Q: A lone phenylalanine sits among many charged side chains on the strands of this target, a PilZ domain protein from Desulfuromonadia. What suits such a surface?

The target's sequence: MADKRRIKRLRKRLSVKFGLLQTDRIAFTEDISHHGLFIKTANVASPGSDVKVDLAIDETTLVRMEARVMWAKKVPANMLRLVKKSGMGVRIIRILDGEDAFNALCRELDRY

The starting minibinder, 71 residues long: DREEAERQGRRYARDFVELFEDYLESEGESPDEIARDFARAIRRGFPGEERRRLLRALRRLYRRALRRAAQ

A model of the two together, with the target as the first chain:
Amino acid sequence: MADKRRIKRLRKRLSVKFGLLQTDRIAFTEDISHHGLFIKTANVASPGSDVKVDLAIDETTLVRMEARVMWAKKVPANMLRLVKKSGMGVRIIRILDGEDAFNALCRELDRY
Amino acid sequence: DREEAERQGRRYARDFVELFEDYLESEGESPDEIARDFARAIRRGFPGEERRRLLRALRRLYRRALRRAAQ
């Protein structure tokens, strides 16, 4: 968050399915940019890992992508009352399907 | 594969419960706000039977959250 002044981000909760080999986890995004996502999940992958991500723009529009975990924060269950939620920031490596829809979503960022 | 689909469904259900509970612990959001955002995201992102299952799970979690808040 602190360095995000140089990278515009849209605070948006969209459904994602994600995973290392297949999209076997479900979560929401917390914010979205042209080049990355913040995925709110307790099931973080290690930084440097590549993950598959299916991002649902709307009920008929899906963006399929490959991304790399740039950072991860996992909060132990016994600390949830004291510490904020787990999650990971991923950088988009490539968009396999739905790129026009993703660019349209990110166009909101260009307005500000 | 039916067994794989069922394992997938159980993983999704666990992830969903964890997400909802994590959001409840965060400051600044009420159970009503969380449930509305989750419902919107579910309707947007999941078709057919999966949507219906997740919305039912959300209703159960929301009702539980309301009961805890009333204590």
């Amino acid at each position: 968050m602190a360095d995000k002044r140089r990278i515009k981000r849209l605070r948006k909760r969209l459904s994602v399915k994600f995973g290392l080999l297949q999209t076997d986890r479900i979560a929401f995004t917390e914010d979205i940019s042209h080049h990355g996502l913040f995925i709110k999940t307790a099931n973080v992958a290690s930084p440097g890992s590549d993950v598959k991500v299916d991002l649902a723009i709307d009920e008929t529009t899906l963006v399929r992508m490959e991304a790399r975990v740039m950072w991860a924060k996992k909060v132990p269950a016994n600390m949830l009352r004291l510490v904020k939620k787990s999650g990971m920031g991923v950088r988009i490596i490539r968009i396999l399907d739905g790129e026009d829809a993703f660019n349209a979503l990110c166009r909101e960022l260009d307005r500000y | 594969d039916r067994e794989e689909a069922e394992r997938q469904g159980r993983r999704y259900a666990r992830d969903f419960v964890e997400l909802f509970e994590d959001y409840l612990e965060s400051e600044g959001e009420s159970p009503d706000e969380i449930a509305r955002d989750f419902a919107r995201a579910i309707r947007r992102g999941f078709p057919g039977e999966e949507r219906r299952r997740l919305l039912r799970a959300l209703r159960r979690l929301y009702r539980r959250a309301l009961r805890r808040a009333a204590q």

A: Mutations can suggest an answer, each variant being compared with the working design, the best so far. All structures and binding effects here are computed, not measured.

Q: Can a variant with aspartate 37 to glutamine, in the binder's second helix, out-bind the start?

A: No, it is predicted to fall short. Neither has a reliable placement on the target, so contacts cannot say why.

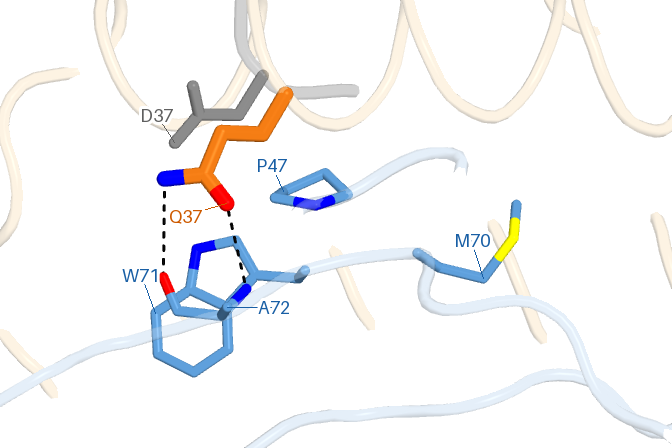
Aspartate 37 to glutamine near target Met70 and Trp71, the old binder overlaid on the new pose, with the old side chain gray, the new orange and target residues blue. Dashes in these pictures mark polar contacts in a single prediction; a bond that most other predictions lack is treated as absent in the text.

Q: Tell me whether arginine 44 to serine, in the same helix, affects binding.

A: It doesn't appear to in the predictions, and the placement stays uncertain.

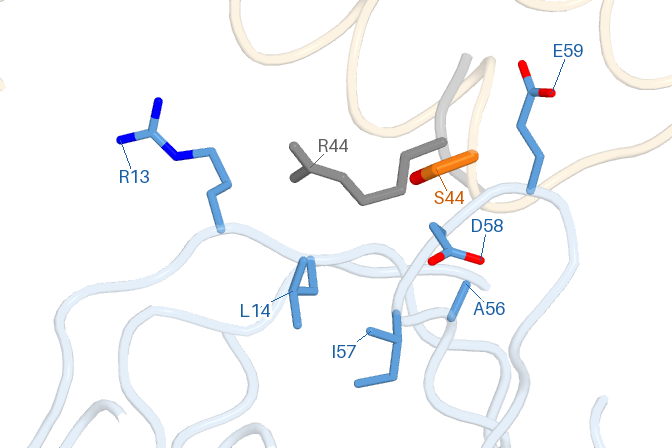
Arginine 44 to serine, with target Asp58 and Glu59.

Q: Does glycine 45 to isoleucine, next door, make binding tighter?

A: No; predicted binding is weaker, with no dependable interface to interpret.

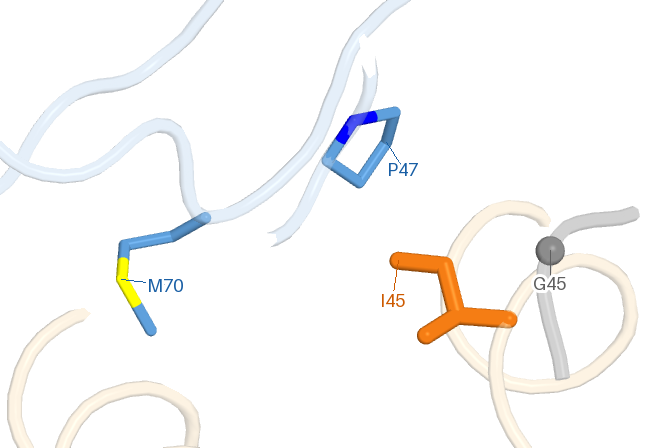
Glycine 45 to isoleucine, overlaid on the new pose, with target Pro47 and Met70.

Q: Can glutamate 18 to arginine and tyrosine 23 to isoleucine in the first helix, plus arginine 51 to methionine in the third, beat the start?

A: No, the modelled variant falls short. Its position is unresolved, and no single mutation can be blamed.

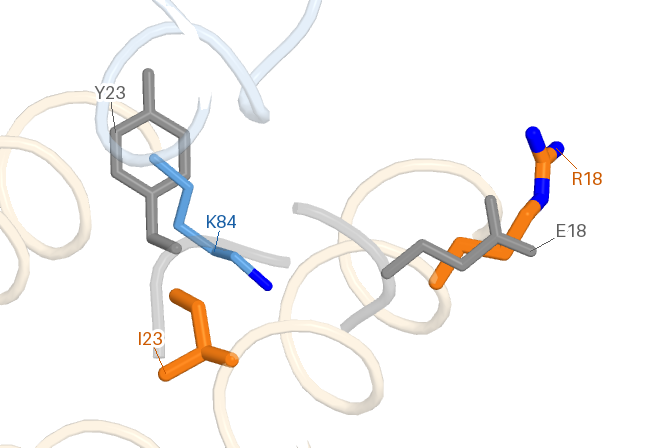
Tyrosine 23 to isoleucine and glutamate 18 to arginine, overlaid on the new pose, with target Lys84.

Q: Does glutamate 27 to isoleucine, in a binder loop, affect binding?

A: It seems to: computed binding weakens, again without trustworthy contacts. The start remains the working design.

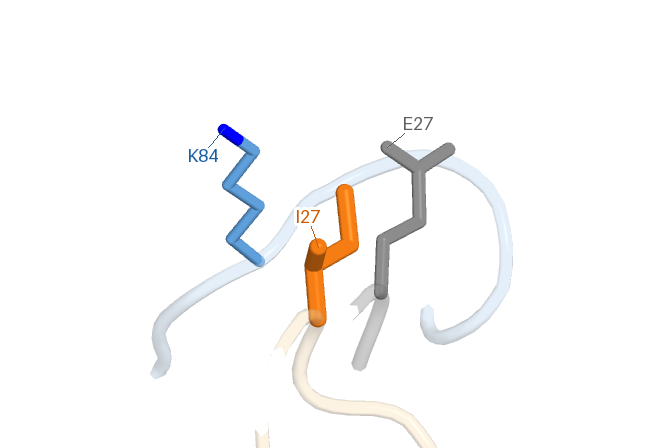
Glutamate 27 to isoleucine, with target Lys84.

Q: Is binding tighter with aspartate 37 to glutamine, phenylalanine 38 to leucine and arginine 44 to serine together?

A: Yes, it is predicted to be, and all three second-helix mutations are kept. The binder now has a definite position. Its Gln37 hydrogen-bonds to target Arg13, its Leu38 rests on the target's Phe28, and its Ser44 meets target Asp58 while making a backbone-to-backbone hydrogen bond with Glu59. The mutations at 37 and 44 do not help singly, so Leu38 may matter, but so may the combination.

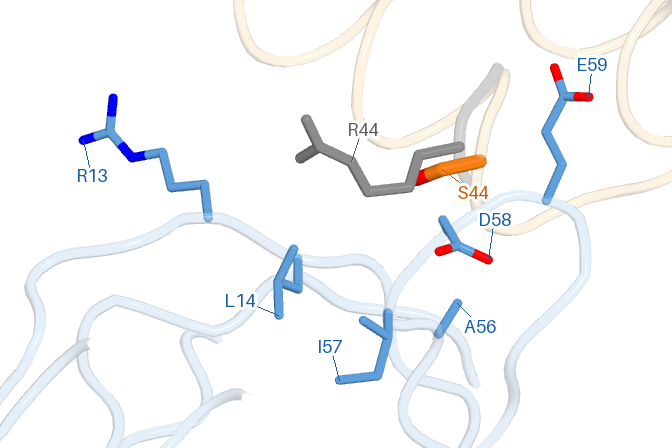
Arginine 44 to serine, with target Arg13, Asp58 and Glu59.

Q: Can tyrosine 12 to lysine in the first helix, with alanine 41 to tryptophan and arginine 43 to methionine in the second, out-bind the working design?

A: No, it is predicted to fall far short and loses its clear placement. Binder Tyr12 otherwise lies against target Lys17 and Asp24 through Ile26, binder Ala41 sits on target Phe28, and binder Arg43 only grazes target Glu59. Losing the tyrosine ring or crowding the alanine's space could each hurt.

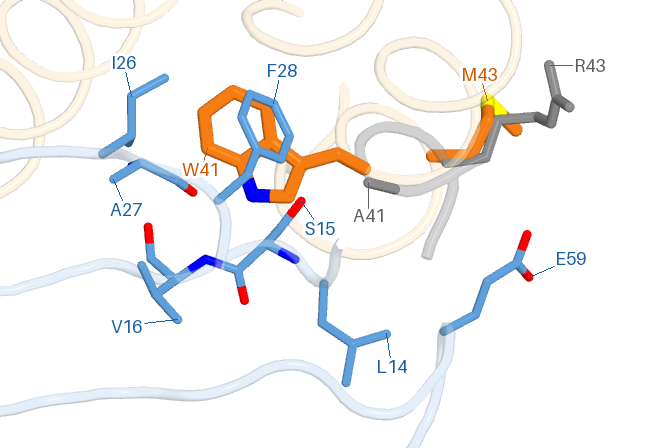
Alanine 41 to tryptophan and arginine 43 to methionine, overlaid on the earlier pose, with target Ser15, Phe28 and Glu59.

Q: Tell me whether glutamate 4 to threonine and arginine 11 to tyrosine in the first helix, with glutamate 29 to tryptophan in a loop, affect binding.

A: They seem to: predicted binding weakens sharply, leaving no reliable fit. Binder Glu29's salt bridge to target Arg13 and binder Arg11's hydrogen bond to the target's Asp24 backbone are plausible losses. Binder Glu4 has little contact to lose.

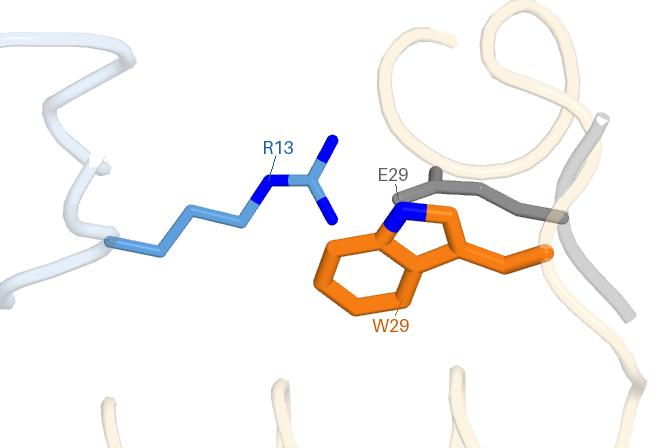
Glutamate 29 to tryptophan, overlaid on the earlier pose, with target Arg13.

Q: Does glutamate 18 to arginine alone tighten binding?

A: No; modelled binding is weaker and the placement becomes uncertain. The glutamate only brushes target Ala42 and Asn43, which hardly explains this.

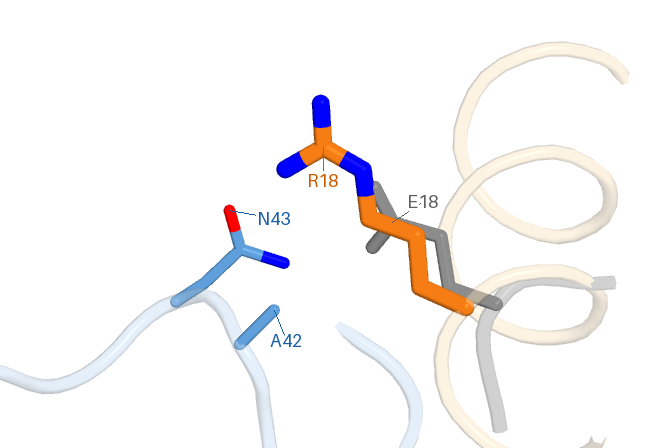
Glutamate 18 to arginine, with target Ala42 and Asn43.

Q: Can tyrosine 23 to asparagine, in the first helix, beat the working design?

A: No, it falls short in the prediction. The tyrosine lies against target Arg13, Glu30 and Lys40 and hydrogen-bonds to Glu30; asparagine, probably too short to span them, only bonds to Arg13. Other contacts shift too, and binder Glu50 loses its salt bridge to target Lys17.

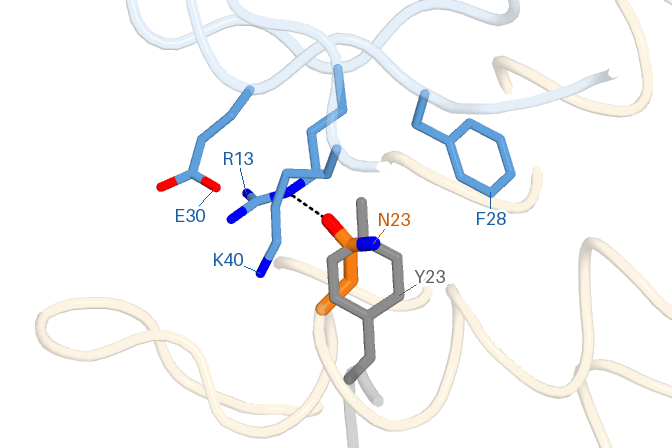
Tyrosine 23 to asparagine, with target Arg13, Glu30 and Lys40.

Q: Does leucine 19 to histidine, one helical turn away, matter?

A: It seems to: computed binding weakens greatly, with no settled position. The leucine nestles against target Ala27, Phe28 and Lys40, where a polar ring probably fits poorly.

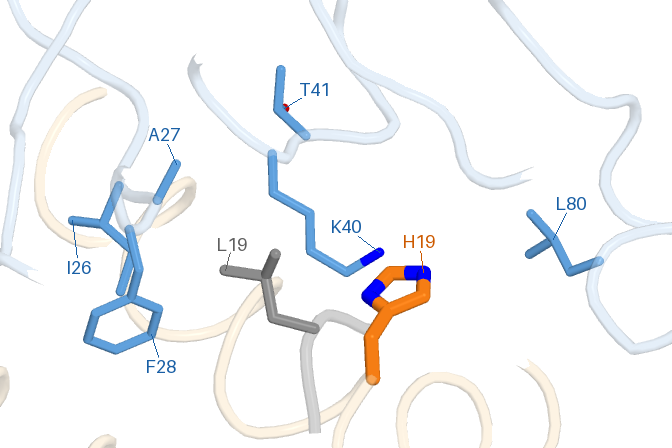
Leucine 19 to histidine, overlaid on the earlier pose, with target Ala27, Phe28 and Lys40.

Q: With phenylalanine 16 to leucine, also in the first helix, does the binder hold more tightly?

A: Yes, far more tightly by prediction, and this becomes the working design. Both side chains touch target Phe28, but binder Arg11 now reaches target Arg25, and binder Ala41 reaches target Leu14. The smaller leucine may let the helices settle better.

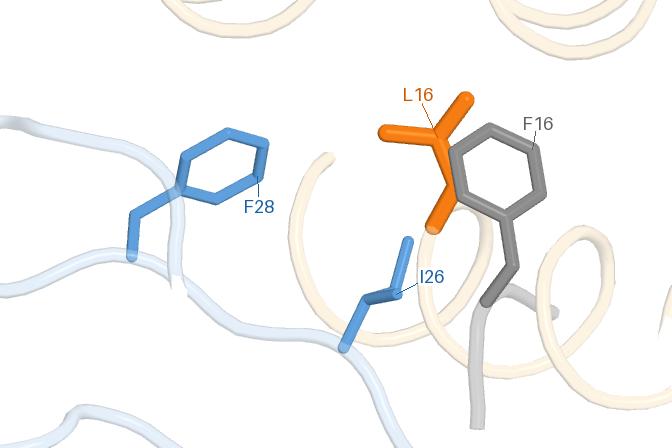
Phenylalanine 16 to leucine, with target Ile26 and Phe28.

Q: Can arginine 11 to tyrosine with alanine 41 to tyrosine out-bind that?

A: No, it is expected to fall short. Binder Tyr11 touches target Asp24 without the arginine's hydrogen bond, while binder Tyr41 keeps the backbone bond to target Ser15. Among other shifts, binder Leu16 leaves target Phe28, suggesting that the added bulk disturbs the fit.

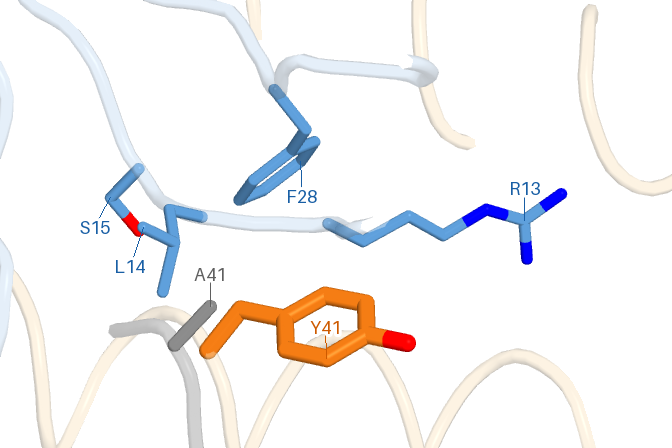
Alanine 41 to tyrosine, with target Arg13, Ser15 and Phe28.

Q: Tell me whether arginine 11 to histidine, leucine 19 to phenylalanine and, in the third helix, glutamate 50 to tryptophan affect binding.

A: They seem to: predicted binding drops steeply and the placement is lost. Tryptophan cannot replace the salt bridge to target Lys17, histidine may not reach target Asp24, and phenylalanine may crowd target Phe28. Their effects cannot be separated.

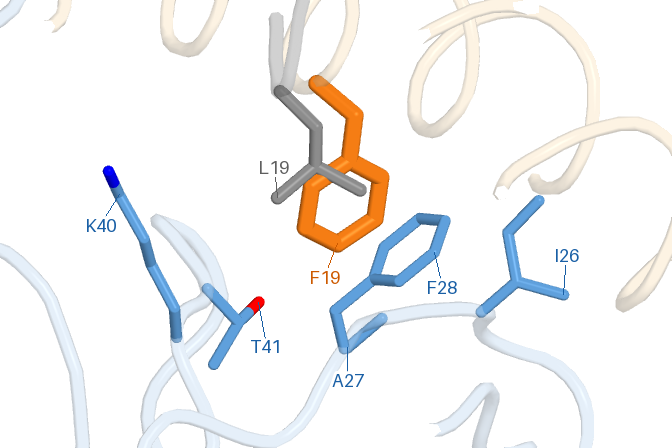
Leucine 19 to phenylalanine, with target Ala27, Phe28 and Lys40.

Q: Does glutamine 8 to isoleucine, early in the first helix, tighten binding?

A: Yes, modelled binding is tighter, and the mutation stays. Glutamine skims target Thr23 and Asp24, whereas isoleucine sits against Asp24. That may steady the helix, since binder Glu4 gains a hydrogen bond to target Gln22 and binder Arg11 a salt bridge to target Asp24.

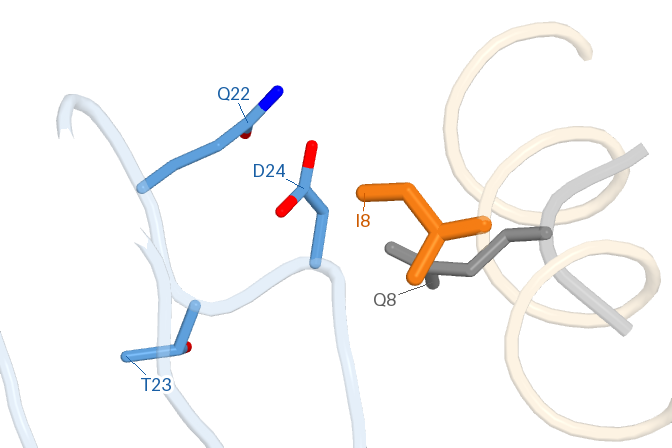
Glutamine 8 to isoleucine, with target Gln22, Thr23 and Asp24.

Q: Can glutamate 4 to asparagine, tyrosine 12 to serine and, in the third helix, leucine 54 to glutamine beat the working design?

A: No, the variant is predicted to fall far short. The bond to target Gln22 goes, serine keeps only target Ile26 of the tyrosine's partners, and glutamine scarcely reaches that same isoleucine. Binder Phe46 also slides off it, so lost nonpolar cover there probably contributes.

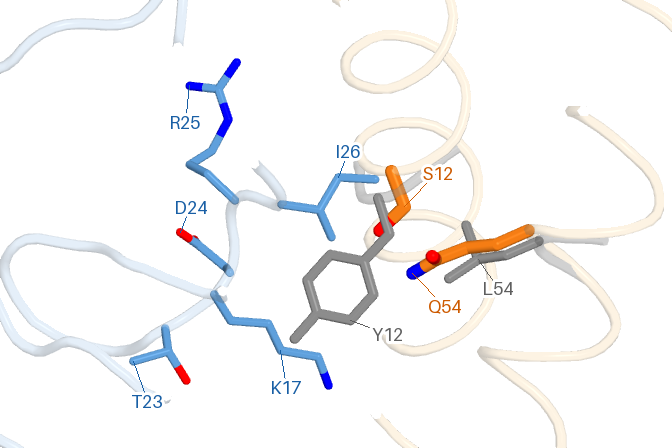
Tyrosine 12 to serine and leucine 54 to glutamine, with target Lys17 and Thr23 through Ile26.

Q: Does arginine 7 to glutamine, in the first helix, affect binding?

A: It doesn't appear to in the model, and it is not kept. Only a glancing contact with target Gln22 disappears.

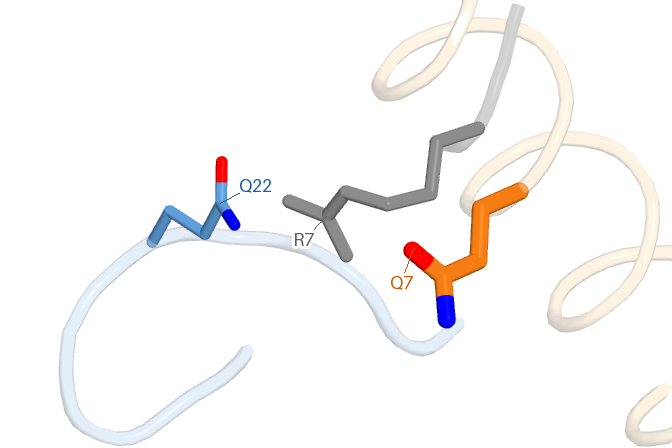
Arginine 7 to glutamine, with target Gln22.

Q: Is binding tighter with glutamate 18 to arginine plus serine 26 to glutamate, in the loop after the first helix?

A: Yes, it is predicted to be, and both are kept. Binder Glu26 forms salt bridges with target Lys40 and Lys85, where serine hardly reaches Lys40. Binder Arg18 rests on target Ala42, giving up the glutamate's hydrogen bond to Asn43. That mutation alone hurts an earlier design, so the salt bridges are the likelier cause, though Glu26 is never tested alone.

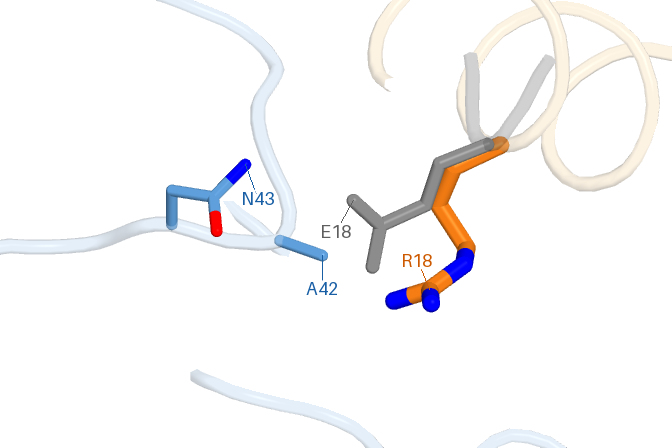
Glutamate 18 to arginine, with target Ala42 and Asn43.

Q: Which design is best overall?

A: This last one, predicted to bind far better than the start. It carries Ile8, Leu16, Arg18, Glu26, Gln37, Leu38 and Ser44.

Its sequence: DREEAERIGRRYARDLVRLFEDYLEEEGESPDEIARQLARAIRSGFPGEERRRLLRALRRLYRRALRRAAQ

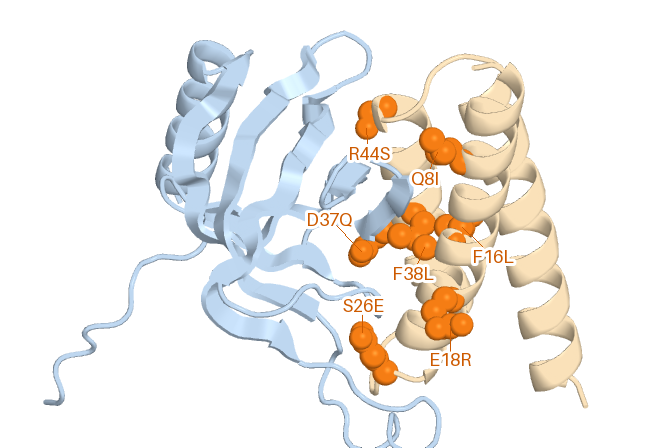
The final complex, target pale blue and binder pale orange, with side chains that differ from the start as orange spheres.

Q: So what does this target want from a binder?

A: The predictions favor modestly sized nonpolar side chains around target Phe28, supplied by binder Leu16, Leu19, Leu38, Ala41 and Ile42. Target Ile26 is covered by binder Tyr12, Phe46 and Leu54, with binder Ile8 on nearby target Asp24.

Around that center, they favor matched polar partners. Binder Tyr23 and Gln37 hydrogen-bond to target Glu30 and Arg13, while binder Glu26, Glu29 and Glu50 pair with the target's lysines and arginine.

They disfavor rings at binder positions 16 and 19 and a short replacement for Tyr23. On the less certain evidence of combined mutations, they also disfavor bulk at 41, rings in place of Arg11, and giving up Tyr12 or the salt-bridging glutamates.